Q: A phenylalanine flanked by two acidic residues sits in a loop of this target, a bacterial DUF2442 domain-containing protein. The binder is a nanobody, numbered sequentially along its chain.

Target: MIEIISAKQISEYKIEIIFNDKTKGIVDLKNTIFTDSRNIFKELKDPNKFKKFKIEFDTLSWENGLDLAPEFLYDLLVNSDKSIKIK

Starting nanobody: QVQLQESGGGLVQAGGSLRLSCAASGSTSSIRYMGWYRQAPGKEREFVAGISSSGRLNYADSVKGRFTISRDNDTVYLQMNSLKPEDTAVYYCAARVSRPLLNPLSSRYWGQGTQVTVSS

Structure prediction before any mutation:
Amino acid sequence: MIEIISAKQISEYKIEIIFNDKTKGIVDLKNTIFTDSRNIFKELKDPNKFKKFKIEFDTLSWENGLDLAPEFLYDLLVNSDKSIKIK
Amino acid sequence: QVQLQESGGGLVQAGGSLRLSCAASGSTSSIRYMGWYRQAPGKEREFVAGISSSGRLNYADSVKGRFTISRDNDTVYLQMNSLKPEDTAVYYCAARVSRPLLNPLSSRYWGQGTQVTVSS
């Protein structure tokens, strides 16, 4: 099972994530946030709200109730070809 | 669909112990994380403890060393020792289930809550 170990904001809408399989990389969430029409995503277009994320229940979570599944984030990172394995 | 049923709440004196249980039913093979939140009157709901499907444990700092989360199949337990009046709250079981890989949202399910009251 893929699980989120740590998450650190690197820039606006980009978060560096380490997964439990030691995969590490920067996940770019701009398209995720800006292309979804649901209000819960639209609210996170505000960078001040986006930066208030945390790891909760093994999801990337925000105060407005949005949470992003680790499986989705992992797939997004791996398909971007920007990940590395750490020791 | 997942249903969560808490049990084990009650009244206990400070320094005492309680064991909470949360039994999951329904589509339980999709559960990826189970845990406990609590909410005291006039306060925001806060994370207490959680256990992932791989067995990784997480605890709030306020309960570390006093509370132990464990899992047996689709039932999660919270052993609460050295209870303090500050632990008085409604305790909610929660579960996160998997979603298809292309769905950016996860799903959480909540129990109805069980009252824990710690008297001095």
């Amino acid at each position: 099972m893929i699980e989120i170990i740590s998450a650190k904001q690197i820039s606006e809408y980009k978060i560096e994530i380490i997964f439990n399989d030691k995969t590490k990389g920067i996940v770019d969430l701009k398209n995720t946030i800006f292309t979804d029409s649901r209000n819960i995503f639209k609210e996170l277009k505000d960078p001040n709200k986006f930066k208030k994320f945390k790891i909760e229940f093994d999801t990337l979570s925000w105060e407005n109730g949005l949470d992003l599944a680790p499986e989705f984030l992992y797939d997004l990172l791996v398909n971007s070809d920007k990940s590395i394995k750490i020791k | 669909q997942v249903q969560l049923q808490e049990s084990g709440g009650g009244l206990v004196q400070a320094g005492g112990s309680l064991r909470l249980s949360c039994a999951a039913s329904g589509s339980t093979s999709s559960i990826r994380y189970m845990g406990w939140y609590r909410q005291a009157p006039g306060k925001e709901r806060e994370f207490v403890a959680g256990i992932s499907s791989s067995g990784r444990l997480n605890y709030a700092d306020s309960v570390k060393g006093r509370f132990t989360i464990s899992r047996d199949n689709d039932t999660v337990y919270l052993q609460m020792n050295s209870l303090k009046p500050e632990d008085t709250a409604v305790y909610y079981c929660a579960a996160r289930v998997s979603r298809p890989l292309l769905n950016p949202l996860s799903s959480r399910y909540w129990g109805q809550g069980t009252q824990v009251t710690v008297s001095s």

How do they meet?

A: That phenylalanine, target F57, lies against binder Y33, Y37, F47, A94, R96 and R108, while CDR3 also reaches target F41, D67 and F72. All structures and outcomes here are computed predictions, untested by experiment.

Q: What does N103D do? Binder N103, in CDR3, only grazes target F72.

A: The calculation favors it, and it becomes the parent sequence. D103 forms a salt bridge with target R38, a charge pairing that neutral asparagine cannot offer and the likely source of the gain. Binder L102 also settles against target D75.

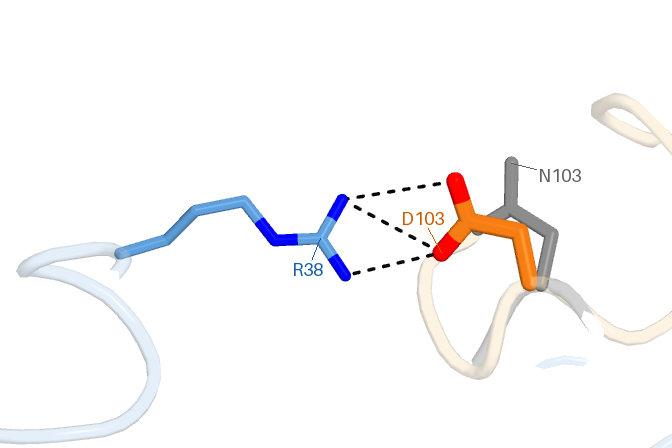
N103D beside target R38, with the old side chain gray, the new one orange and target residues blue. Dashes in these pictures mark polar contacts in a single prediction; the discussion ignores those that don't recur across predictions.

Q: In CDR1, R32 rests on target M1 and pairs with target E71. What about R32W?

A: The mutant is strongly disfavored, with no reliable pose to inspect. A bulky, neutral indole probably suits this acidic neighborhood poorly.

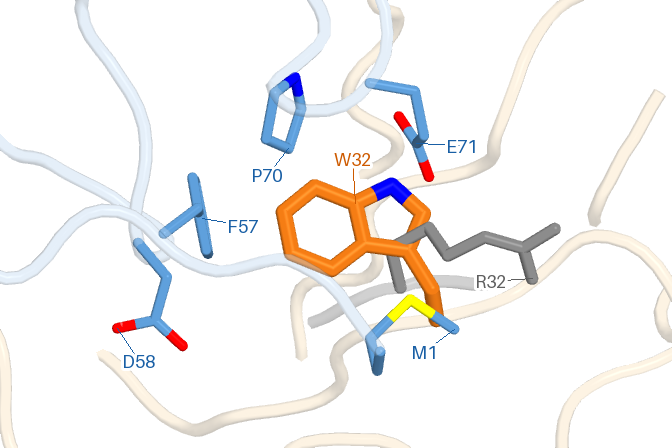
R32W with target M1, F57, D58, P70 and E71.

Q: And Y33L, where the CDR1 tyrosine lies against target F57 and D58?

A: A much weaker binder is expected, and its placement is again uncertain. Leucine may be unable to replace the broad aromatic face.

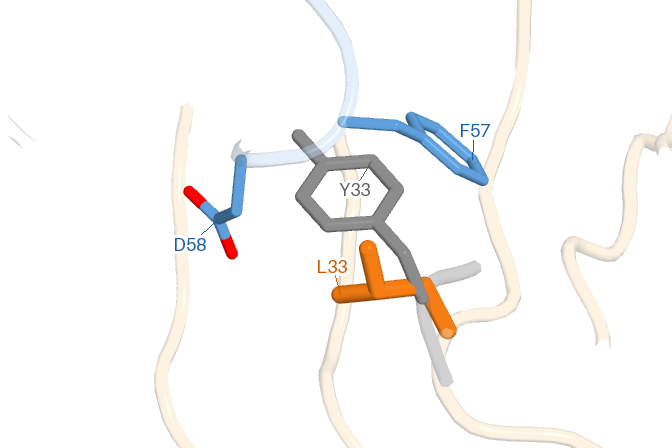
Y33L with target F57 and D58.

Q: Neither S98 nor L101 in CDR3 holds a steady target contact. How does S98D+L101D fare?

A: It is expected to be a stronger binder, so both mutations join the parent sequence. The contacts do not explain why: D101 stays free, D98 approaches the like charge of target E71, and binder R32 loses its salt bridge to E71. Neither mutation can be credited alone.

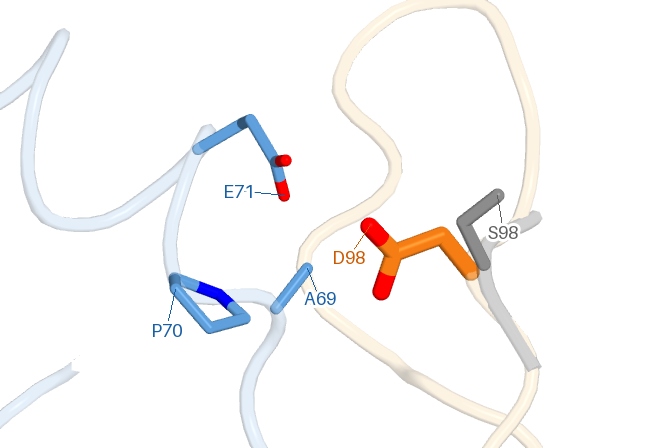
S98D with target A69, P70 and E71.

Q: CDR3's R99 sits near another positive charge, target R38. What happens with R99S?

A: Predicted binding is essentially unchanged, and R99 stays. Serine makes no lasting contact, and removing the apparent repulsion seems to matter little.

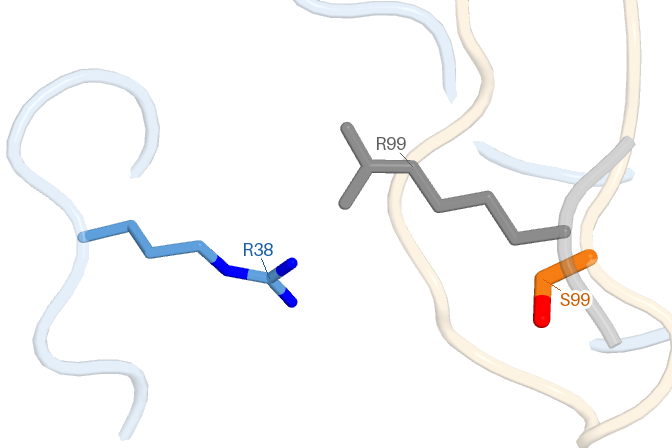
R99S with target R38.

Q: How about S107K, at a CDR3 position with no stable target contact?

A: This mutant is favored and becomes the parent sequence. K107 has no steady partner either. Elsewhere, binder F47 gains packing on target E56 and F57, and binder R99 moves from target R38 to A69, though binder R108 loses its salt bridge to target E56. The benefit may be indirect, or reflect a general attraction to the acidic surface.

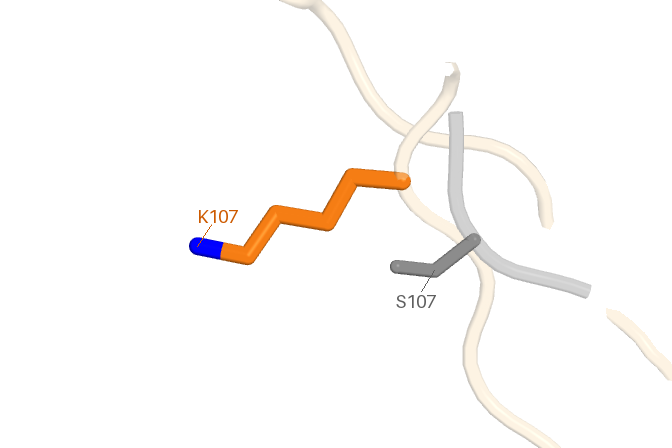
S107K, with no target residue close enough to draw.

Q: Its neighbor S106 hydrogen-bonds to target D67's backbone and side chain, and touches target A69. What does S106R give?

A: The calculation heavily disfavors it. Arginine still lies against D67, but of the hydrogen bonds only the backbone-to-backbone one survives. Serine's short reach to its partners apparently matters more than an opposite charge.

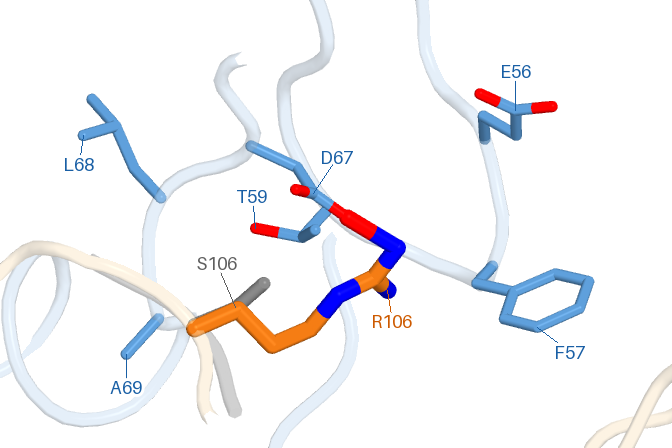
S106R with target residues including D67, L68 and A69.

Q: N58 in CDR2 brushes target D58, and L105 in CDR3 rests on target R38 and F41. What of N58Y+L105V?

A: Expect a far weaker binder. Y58 hydrogen-bonds to target D58, and V105 touches target I40, F41 and L66 instead of R38, while binder F47 leaves target E56 and F57. That lost packing may contribute, but the pair cannot show which mutation is responsible.

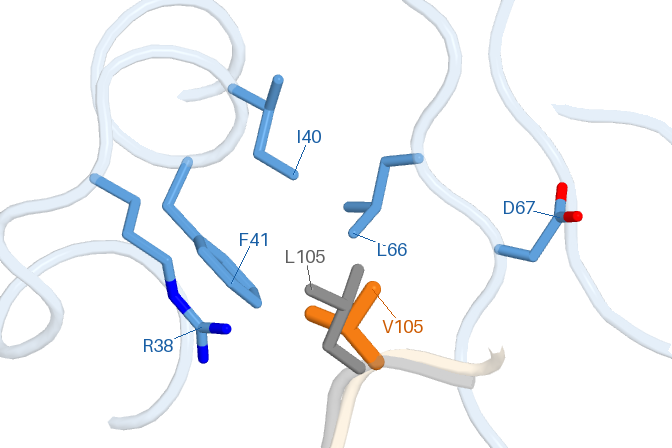
L105V with target R38, I40, F41, L66 and D67.

Q: Consider R99N+P104Q. Binder R99 touches target A69, while P104 nestles against target T32, F41 and F72 and makes a backbone hydrogen bond with A69.

A: It is sharply disfavored by the calculation. N99 loses contact, and Q104 keeps the backbone bond but packs only on F72. Since position 99 tolerates serine in an earlier parent sequence, the likelier cause is losing proline's rigid, nonpolar ring, though that is not isolated.

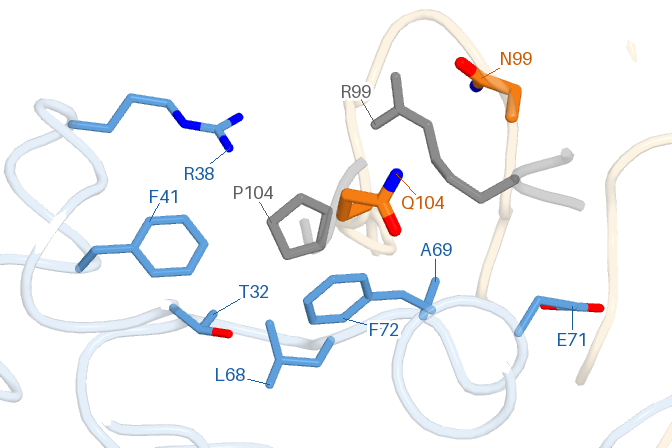
P104Q and R99N with target residues including T32, F41, A69 and F72.

Q: And D98W+R99W? Binder D98 skims target E71, and R99 lies on target A69.

A: Predicted binding is much weaker. W98 covers A69 and E71, W99 finds no steady partner, and binder L102 loses target E71 and D75. The added bulk may displace that part of CDR3.

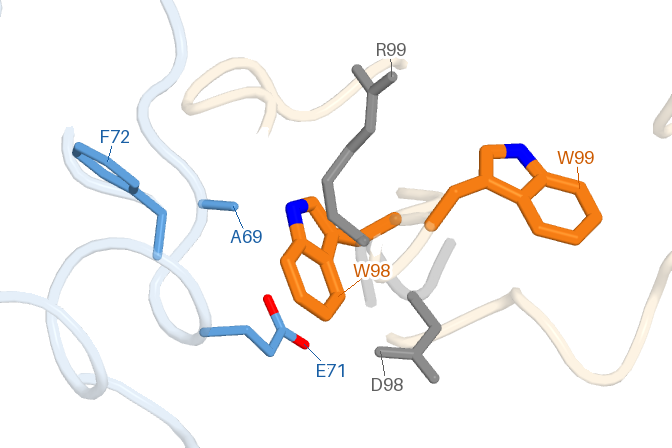
D98W and R99W with target A69, E71 and F72.

Q: Back at binder S106, with its hydrogen bonds to target D67, how does S106G compare?

A: It is strongly disfavored. Glycine retains only the backbone-to-backbone bond. With both larger and smaller replacements losing ground, serine's compact hydroxyl looks like the important feature.

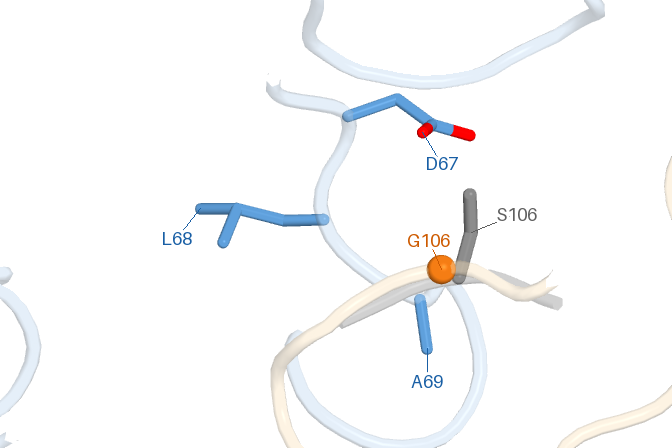
S106G with target D67, L68 and A69.

Q: L102 in CDR3 leans on target E71 and D75. What comes of L102I?

A: The mutant is expected to bind far more weakly. I102 holds neither contact, perhaps because branching next to the backbone shortens its reach or changes the loop's shape.

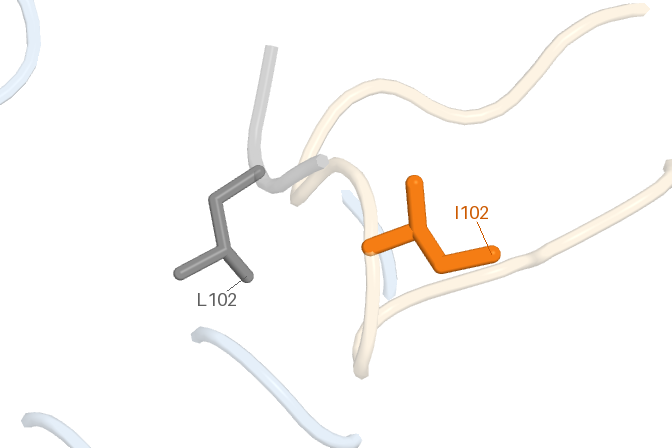
L102I, with the old binder laid onto the new pose and no target residue close enough to draw.

Q: In CDR2, R56 forms salt bridges with target E3 and D58. In CDR3, R96 lies on target F57 and P70. What about R56A+R96K?

A: The calculation disfavors it by a wide margin. A56 loses both salt bridges, and K96 trades its packing for charge pairs with target D58 and D67. Either loss could matter.

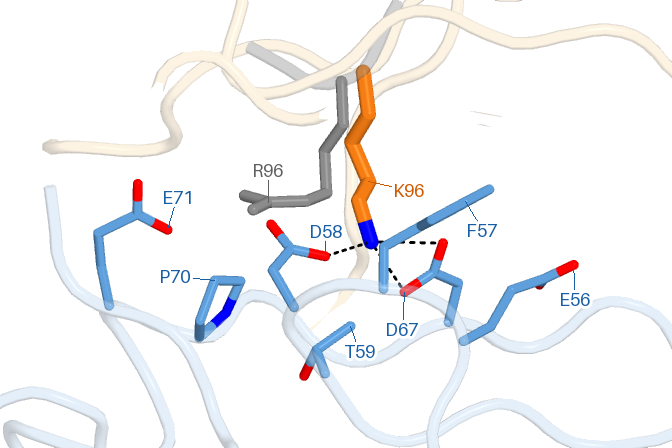
R96K with target residues including F57, D58, D67 and P70.

Q: What about R96K alone, changing just the binder residue against target F57 and P70?

A: It too is expected to be a much weaker binder, so the previous drop does not require R56A. K96 keeps both contacts, adds target T59 and pairs with target E71, so the contacts give no clear explanation. Arginine's flat guanidinium group may fit against the aromatic ring better than lysine's tip.

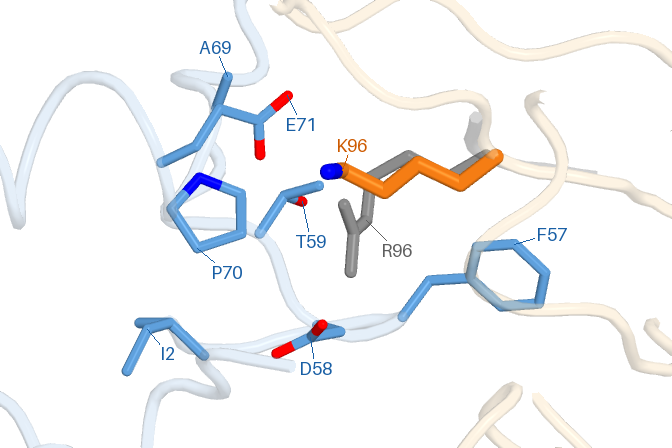
R96K with target residues including F57, T59, P70 and E71.

Q: And N58Y alone, where the binder's asparagine grazes target D58?

A: It is heavily disfavored even without L105V. Tyrosine packs on and hydrogen-bonds to target D58, but binder S106 loses a hydrogen bond to target D67. A local gain may be disturbing the fit elsewhere.

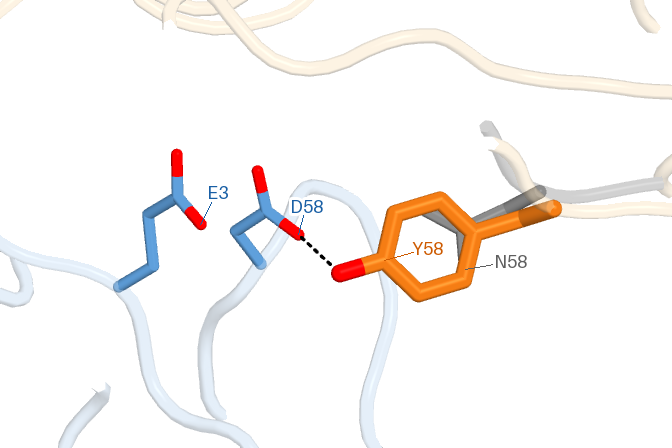
N58Y with target E3 and D58.

Q: CDR3's R108 rests on target F57 and forms a salt bridge with target D67. How does R108V do?

A: A far weaker binder is predicted. Valine hardly reaches D67 and leaves F57, and binder S106 again loses a hydrogen bond to D67. Arginine's length and charge both appear useful.

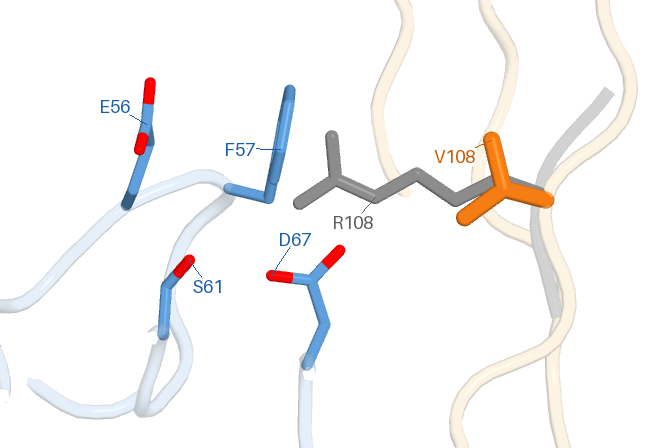
R108V with target E56, F57, S61 and D67.

Q: A95, at the base of CDR3, only just meets target F57. What does A95I change?

A: It is disfavored, though less severely than R108V. Isoleucine gets no better hold on F57, while binder F47 loses target E56 and F57, and binder S106 loses a bond to target D67. The extra bulk may shift the pose.

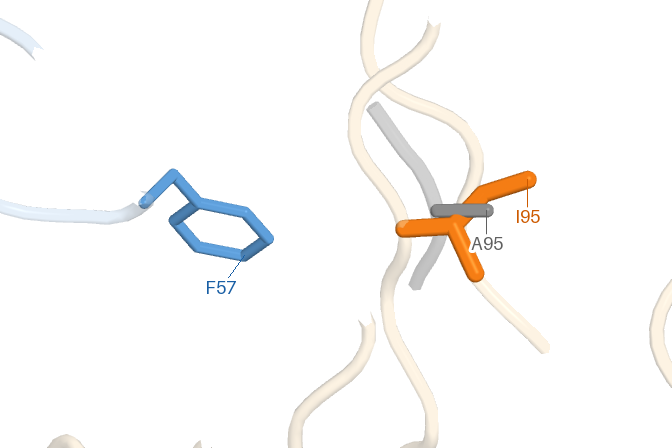
A95I with target F57.

Q: What if binder N58, lightly touching target D58, takes the mutation N58R?

A: The calculation strongly disfavors it. Arginine packs on target I55 without forming a salt bridge to D58. Binder S106 loses target A69 and, as with N58Y, a hydrogen bond to target D67, suggesting that large side chains here unsettle the interface.

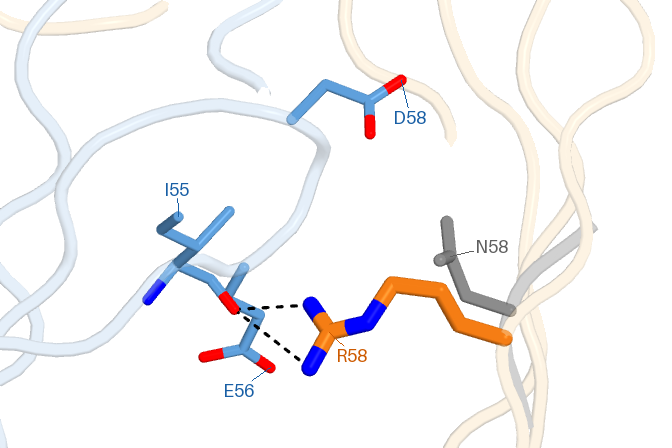
N58R with target I55, E56 and D58.

Q: Which design comes out best overall?

A: The one carrying S98D+L101D+N103D+S107K. It has a confidently modelled interface and is expected to be a much stronger binder than the starting nanobody.

Its sequence: QVQLQESGGGLVQAGGSLRLSCAASGSTSSIRYMGWYRQAPGKEREFVAGISSSGRLNYADSVKGRFTISRDNDTVYLQMNSLKPEDTAVYYCAARVDRPDLDPLSKRYWGQGTQVTVSS

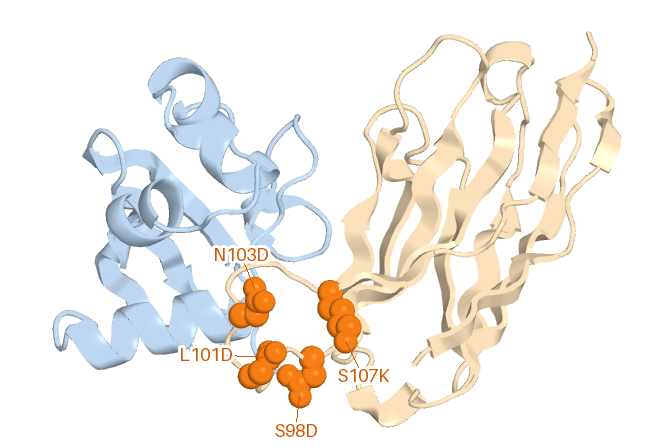
The whole final complex, with the target pale blue, the binder pale orange and side chains that differ from the start as orange spheres.

Q: What does this target want from a binder?

A: The predictions favor surrounding target F57 with aromatic rings and arginines: binder Y33, R96 and R108, supported by framework Y37 and F47. In CDR3 they favor leucine at 102 against target E71 and D75, aspartate at 103 facing target R38, and a small hydroxyl at 106 for target D67. Binder P104 and L105 provide nonpolar packing on target F41, and R56 pairs with target E3 and D58, although these three are changed only in combinations.

They also favor keeping binder R32, and adding D98+D101 and K107 at the margins, for reasons the contacts leave unclear. They argue against bulk at binder 58 and 95, paired tryptophans at 98 and 99, and even conservative swaps such as R96K and L102I. On this acidic surface, a positive charge or an extra contact is best avoided if it costs the packing around target F57 or the hydrogen bonds to target D67.